The target was a bacterial RNA-binding S4 domain-containing protein.

Target sequence: MMDIPIRDEVIRLGQFLKLANLIDSGSEAKAVIADGSVQVNGEVETRRGRQLRVDDVVTVGGQSARVIAE

Starting antibody Fv, with heavy (HC) and light (LC) chains each numbered sequentially: VH: QVQLVESGGGVVRPGRSLRLSCAASGFTLSKYDMNWVRQAPGKGLEWVAYIFSSPKVVVYRDSVKGRFTISRDDSKNTLYLQMNSLRTEDTAVYYCARGLQLYYKGPPLNSGMDVWGLGTTVTVSS VL: DIVMTQSPLSLSVTPGEPASISCRSSQSLLALNGFNPLDWYLQKPGHSPQLLIYLASNRASGVPDRFSGSGSGTEYTLKISRVEAEDVGVYYCMQSYHIKRTFGQGTKLEIK

Here is the predicted structure of the unmutated complex.
């Protein structure tokens, strides 16, 4: 999987999907998250504002990315 | 020749532990995502656990989370499944399976299980 | 969890005739990158499973071209153009859209 650095201690799920190239736009984030297509640490997450921290893993459509510190 | 061989199965009472091993040959195990999949007698296939090649992140099916631990020893080219607090419903043939990685734009696409082991039988009964 | 439903659960086929197995998912498996992380496996009697098809339509190495996969979204099909005696076994679909993989319940293929 790909390690994606973040500047702050947390990032919101919707922002991370765009940062990690798991979606093309922020409008896709809302739909993808709401329909249950996104997992955080292997569990379906439907909240776009879910806060992610270092070592959290996000999965969409068979692609996975991990949050790391800058 | 690419091969996976499981071992460590046996007959145990509920509440006991077993450690399964999966020896890989013909490829470097640490370069692949790996799975454990089980099959209860007369039943279908059931995915159990996943370990990413890098980083070593692990994911479990809910029914084994907290009881089972997937791990690997890169120096021995071997995958493990530590099974604690075994229950009768854990009775199955256990397979290790190698995951495909396909590179496309963005993070790698993880699909398929292209190499399967021979299986090792775990029986949990009183 | 994504539920995978296979149809039929049992299939009896005359050698040389075609066979078709369907797999339906409880949600779309079409990824934004255009792939469908849906596999097909065959488990021959007394053997471990073997990969037939990955990403809905790609044949795995060594799989005869009489096997083909198709579909997108929630509906997928495995076709065997001419069934042979060696094709006997249980066929499973599996999704890898989520990290937590799920299999269909299996389709037993027998020779008439």
């Amino acid at each position: 999987m790909m390690d994606i650095p973040i500047r702050d201690e947390v990032i919101r799920l919707g922002q991370f999907l765009k940062l990690a190239n798991l979606i093309d736009s922020g409008s896709e984030a809302k739909a993808v998250i709401a329909d249950g297509s996104v997992q955080v640490n292997g569990e379906v997450e439907t909240r776009r504002g879910r806060q992610l921290r270092v070592d959290d893993v996000v999965t969409v459509g068979g692609q996975s990315a991990r949050v790391i510190a800058e | 020749q690419v091969q996976l061989v499981e071992s460590g199965g046996g007959v145990v009472r509920p509440g006991r532990s077993l450690r399964l091993s999966c020896a890989a040959s013909g490829f470097t195990l640490s370069k692949y995502d790996m799975n454990w999949v089980r099959q209860a007698p007369g039943k279908g296939l059931e995915w159990v656990a996943y370990i990413f090649s890098s980083p070593k992140v692990v994911v479990y099916r809910d029914s084994v989370k907290g009881r089972f631990t997937i791990s690997r020893d890169d120096s021995k080219n071997t995958l493990y499944l530590q099974m604690n607090s075994l229950r009768t419903e854990d009775t199955a043939v256990y397979y290790c399976a190698r995951g495909l990685q396909l590179y496309y734009k963005g993070p790698p696409l993880n699909s398929g299980m292209d190499v399967w082991g021979l299986g090792t039988t775990v029986t949990v009964s009183s | 969890d994504i539920v995978m439903t296979q149809s039929p659960l049992s299939l009896s086929v005359t050698p040389g005739e075609p066979a078709s197995i369907s797999c339906r998912s409880s949600q779309s498996l079409l990824a934004l990158n255009g792939f469908n992380p849906l596999d097909w496996y065959l488990q021959k009697p007394g053997h471990s499973p073997q990969l037939l098809i990955y990403l809905a339509s790609n044949r795995a190495s060594g799989v005869p071209d009489r096997f083909s996969g198709s579909g997108s979204g929630t509906e997928y099909t495995l076709k065997i153009s001419r069934v042979e005696a060696e094709d006997v076994g249980v066929y499973y679909c599996m999704q890898s859209y989520h990290i937590k993989r799920t299999f269909g319940q299996g389709t037993k293929l027998e020779i008439k």

All structures and binding effects were predicted computationally, not measured.

HC P107K + LC P37F+S96D ranked far better than the start and became the working design. In CDR-L1, LC Pro37 had only grazed target Gly61, whereas phenylalanine covered Gly61 and Gly62. Glycines leave their backbone accessible, which probably suited a flat ring. In CDR-H3, HC Lys107 kept only the proline's contact with target Met2, but HC Tyr104 and Pro108 gained backbone hydrogen bonds to target Gln63. LC Asp96 made no stable contact. The gain could not be assigned to any one substitution.

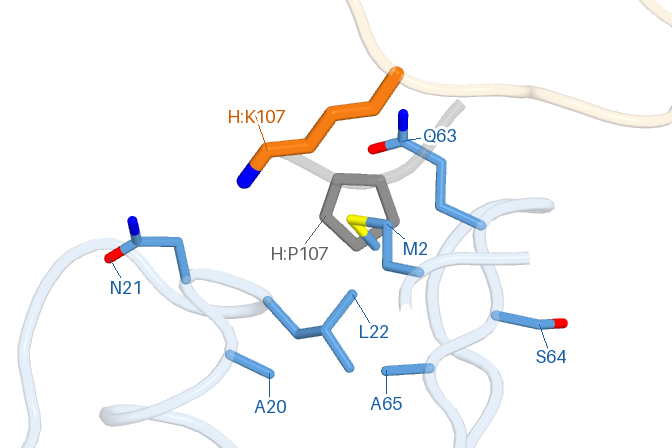
HC P107K near target Met2, Leu22, Gln63 and Ser64, with the old side chain gray, the new one orange and target residues blue. Each close-up shows one of several predicted models, with close polar atoms joined by dashes; some don't hold up in repeat predictions, and the text doesn't count them.

HC L109T + LC Y97F+I99T ranked far worse than the working design. HC Leu109 had rested against target Gly62 and Gln63, LC Tyr97 had brushed target Ser37 and Gln39, and LC Ile99 had contacted target Gln39 and Gly42. Replacing two hydrophobic residues with smaller, polar threonines may have weakened the packing, but the complex could not be modelled reliably.

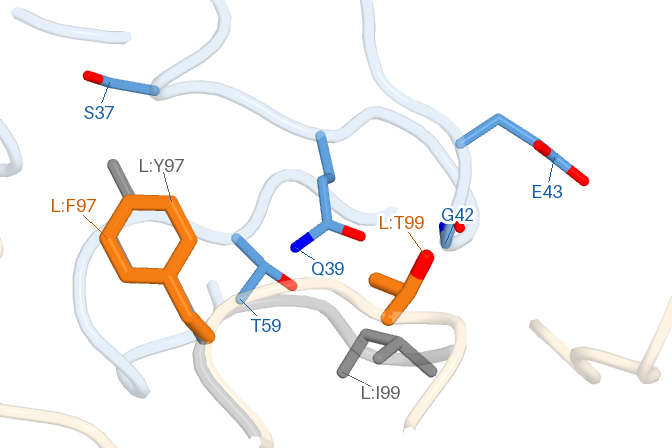
LC Y97F+I99T, laid onto the working design's pose, near target Ser37, Gln39 and Gly42.

The predicted effect of HC P108N was strongly negative. The proline's backbone hydrogen bond to target Gln63 disappeared, and asparagine made only glancing contacts. Proline restricts backbone rotation, so it probably held CDR-H3 in a shape that allowed this bond.

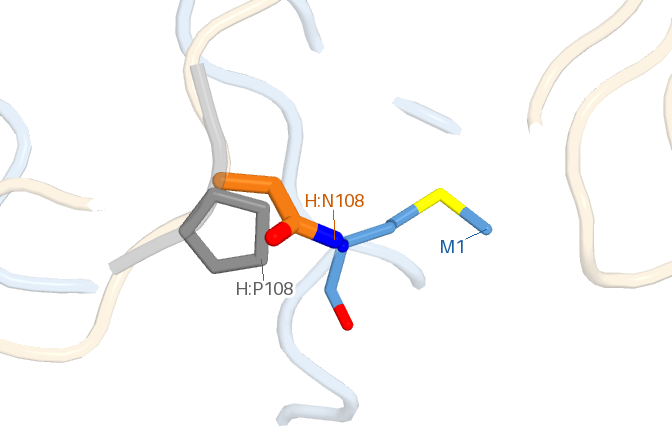
HC P108N beside target Met1.

LC F37L was far inferior by the score. Leucine still reached target Gly61 but no longer Gly62, and HC Tyr104 lost its backbone bond to target Gln63. Hydrophobicity alone seemed insufficient here, since a branched side chain could not cover the glycine pair as the ring had.

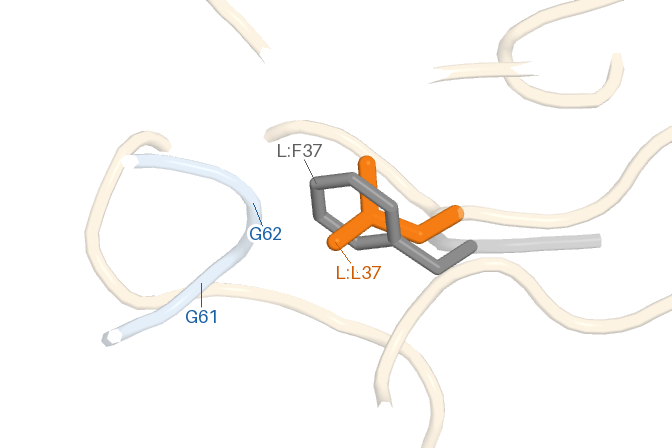
LC F37L beside target Gly61 and Gly62.

With HC L109F, the design ranked much worse. Phenylalanine kept the leucine's contact with target Gln63 but lost Gly62. The flanking backbone bonds, HC Pro108 to target Gln63 and HC Asn110 to target Gly62, both disappeared, suggesting that the bulkier ring displaced the loop.

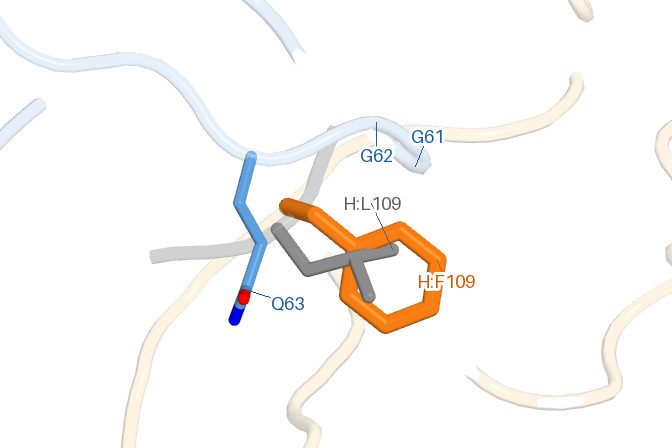
HC L109F beside target Gly61, Gly62 and Gln63.

HC V59Y+P108T+N110I had a large negative predicted effect. HC Val59 had sat against target Gly42, while HC Pro108 and Asn110 had supplied backbone bonds to target Gln63 and Gly62. Two beta-branched residues may have distorted CDR-H3, but no dependable binding geometry emerged to show which substitution was responsible.

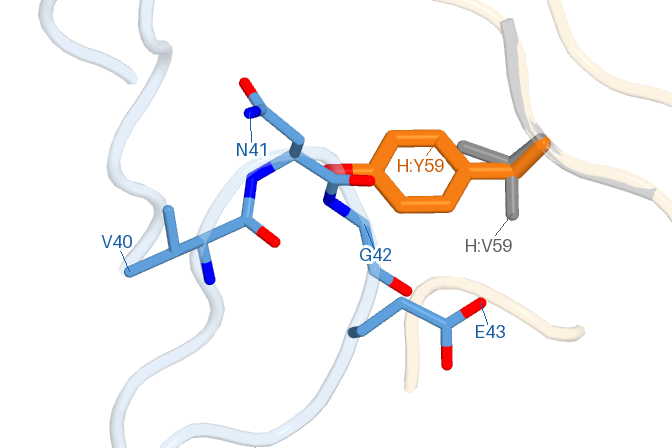
HC V59Y, laid onto the working design's pose, near target Asn41, Gly42 and Glu43.

By the score, HC K107S+L109Y was greatly inferior. Serine gave up the lysine's packing against target Met2. Tyrosine, like phenylalanine before it, contacted target Gln63 without Gly62, and HC Tyr104 lost its backbone bond. This was consistent with a poor fit for rings at HC 109, although the serine could also have contributed.

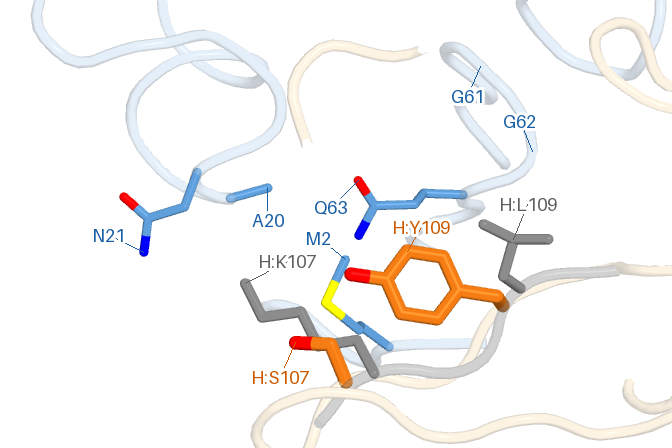
HC K107S+L109Y near target Met2, Gly62 and Gln63.

HC F52I+P55G, in CDR-H2, ranked far worse. The phenylalanine had lain against target Met1 and Val57, and the proline against target Val57 and Arg66. The antibody now adopted a different pose, with isoleucine meeting target Asp55 and Arg66 and glycine making no lasting contact. Losing aromatic surface and loop rigidity together plausibly unseated it.

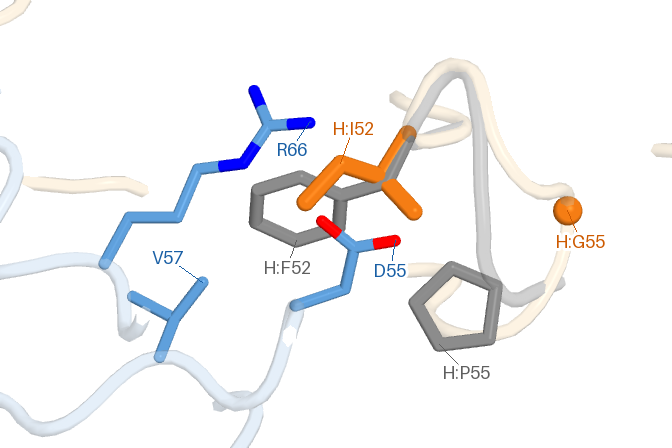
HC F52I+P55G near target Asp55, Val57 and Arg66, with the old binder laid onto the new pose.

For HC V59A + LC I99Q, the predicted effect was strongly negative. Both original side chains had packed against target Gly42, and LC Ile99 had also made a backbone bond to target Gln39. Shortening one and making the other polar may have undone a shared hydrophobic contact, though the variant's placement was too uncertain to tell.

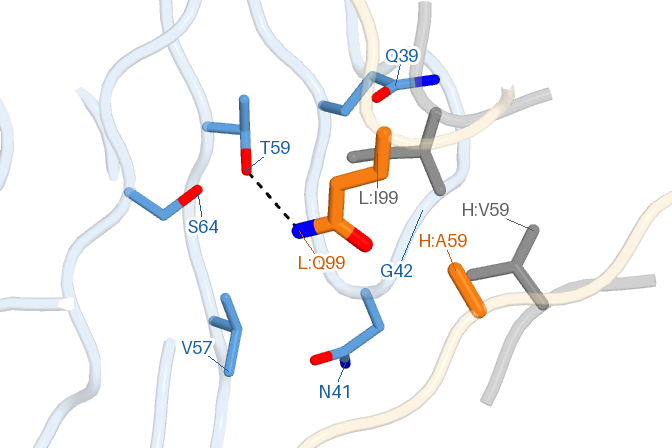
HC V59A + LC I99Q near target Gln39, Asn41 and Gly42.

HC K56S + LC H98L was superior by the score and became the working design. Neither lysine nor serine at HC 56 touched the target consistently. In CDR-L3, leucine retained the histidine's contact with target Gln39 and lost Val44, while neighbouring LC Tyr97 gained a backbone bond to Gln39. The loop may have settled more favorably, but neither substitution was tested alone.

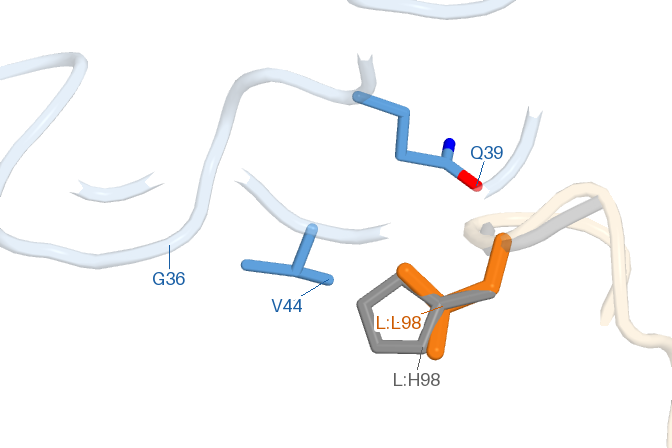
LC H98L near target Gly36, Gln39 and Val44.

HC S53T had a positive predicted effect and was carried forward. Threonine, like serine, only skimmed target Met1. However, HC Ser54 now packed against target Met1 and Arg66, and HC Ser56 hydrogen-bonded to the backbone of target Asp55. The benefit therefore appeared indirect, with the added methyl group perhaps shaping CDR-H2.

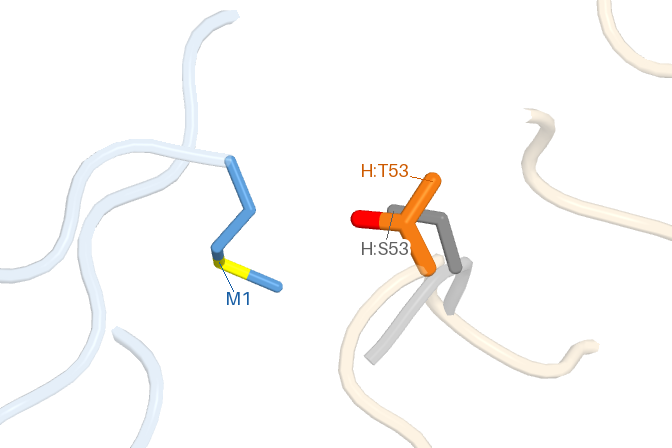
HC S53T beside target Met1.

LC K100P ranked far worse than this new working design. Lysine had formed a salt bridge with target Glu43, and proline offered no stable contact in its place. The pose shifted, and HC Ser54 lost its packing against target Met1 and Arg66. Both the missing charge and the constrained backbone could have contributed.

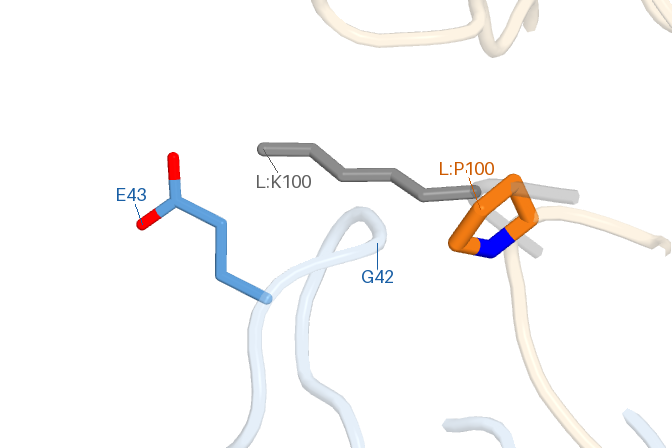
LC K100P near target Gly42 and Glu43.

The design carrying HC V59W was far inferior by the score. Tryptophan extended the valine's contact with target Gly42 to Asn41 and Val57, but HC Phe52 lost target Val57 and HC Ser54 lost its packing. The large ring apparently gained contacts at the expense of the rest of CDR-H2.

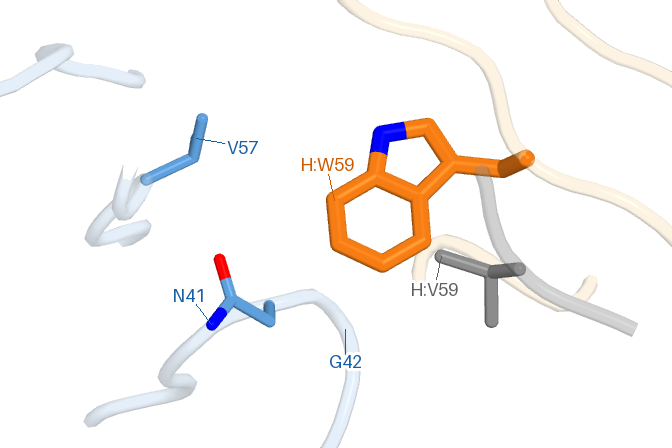
HC V59W beside target Asn41, Gly42 and Val57.

The predicted effect of LC F37T+Y97I was negative. Threonine no longer covered target Gly61 and Gly62, the likelier cause, since isoleucine preserved the tyrosine's backbone bond to target Gln39. The contacts did not explain why the penalty was milder than for LC F37L.

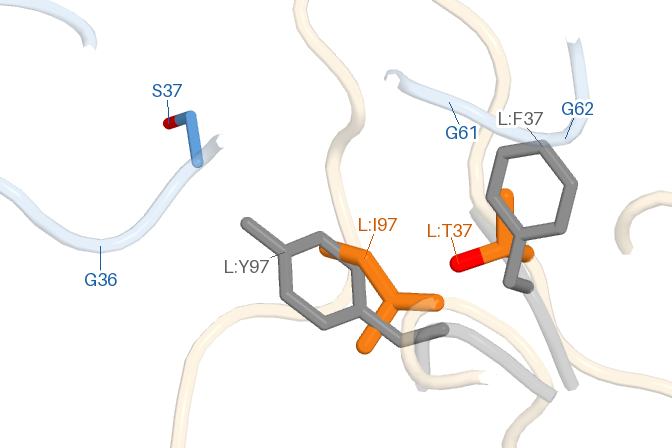
LC F37T+Y97I near target Ser37, Gly61 and Gly62.

HC V59Y + LC I99V ranked much worse. LC Val99 retained the isoleucine's contacts with target Gln39 and Gly42. HC Tyr59 added target Asn41, but HC Phe52 and Ser54 lost the same contacts as with tryptophan. The repeated pattern suggested excess bulk at HC 59, without clearing the LC substitution.

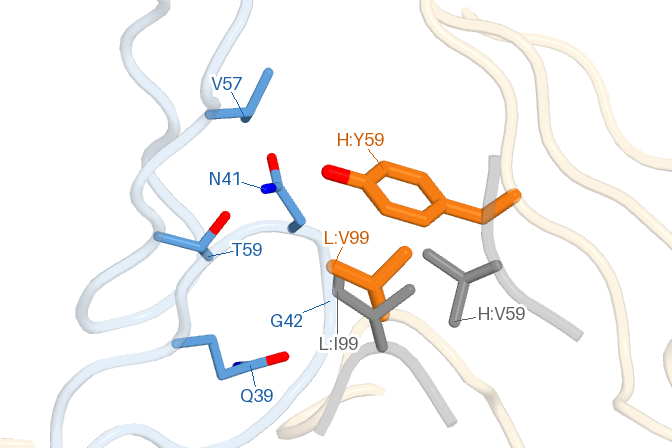
HC V59Y + LC I99V near target Gln39, Asn41 and Gly42.

The best design overall carried HC S53T+K56S+P107K + LC P37F+S96D+H98L. It ranked far better than the start, and its interface was predicted with confidence.

Final sequence: VH: QVQLVESGGGVVRPGRSLRLSCAASGFTLSKYDMNWVRQAPGKGLEWVAYIFTSPSVVVYRDSVKGRFTISRDDSKNTLYLQMNSLRTEDTAVYYCARGLQLYYKGKPLNSGMDVWGLGTTVTVSS VL: DIVMTQSPLSLSVTPGEPASISCRSSQSLLALNGFNFLDWYLQKPGHSPQLLIYLASNRASGVPDRFSGSGSGTEYTLKISRVEAEDVGVYYCMQDYLIKRTFGQGTKLEIK

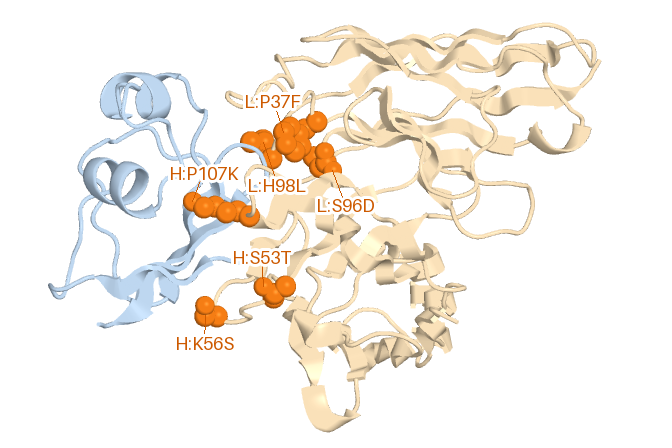
The final complex, with the target pale blue, the binder pale orange and side chains that differ from the start as orange spheres.

The predictions favored a binder that fitted closely around target Gly61, Gly62 and Gln63. This meant a flat aromatic ring at LC 37, leucine at HC 109 and proline at HC 108, with backbone hydrogen bonds from HC 104, 107, 108 and 110. Around target Gln39, Gly42 and Glu43, they favored medium-sized aliphatic residues at HC 59 and LC 99 and a positively charged lysine at LC 100. Near target Met1, Asp55, Val57 and Arg66, the preferred CDR-H2 combined HC Phe52 and Thr53 with small hydrogen-bonding residues at HC 54 and 56. Preferences drawn only from combined substitutions remained less certain. The changes to avoid were rings at HC 59 or 109, smaller side chains at LC 37, and loss of HC Pro108 or the LC Lys100 salt bridge.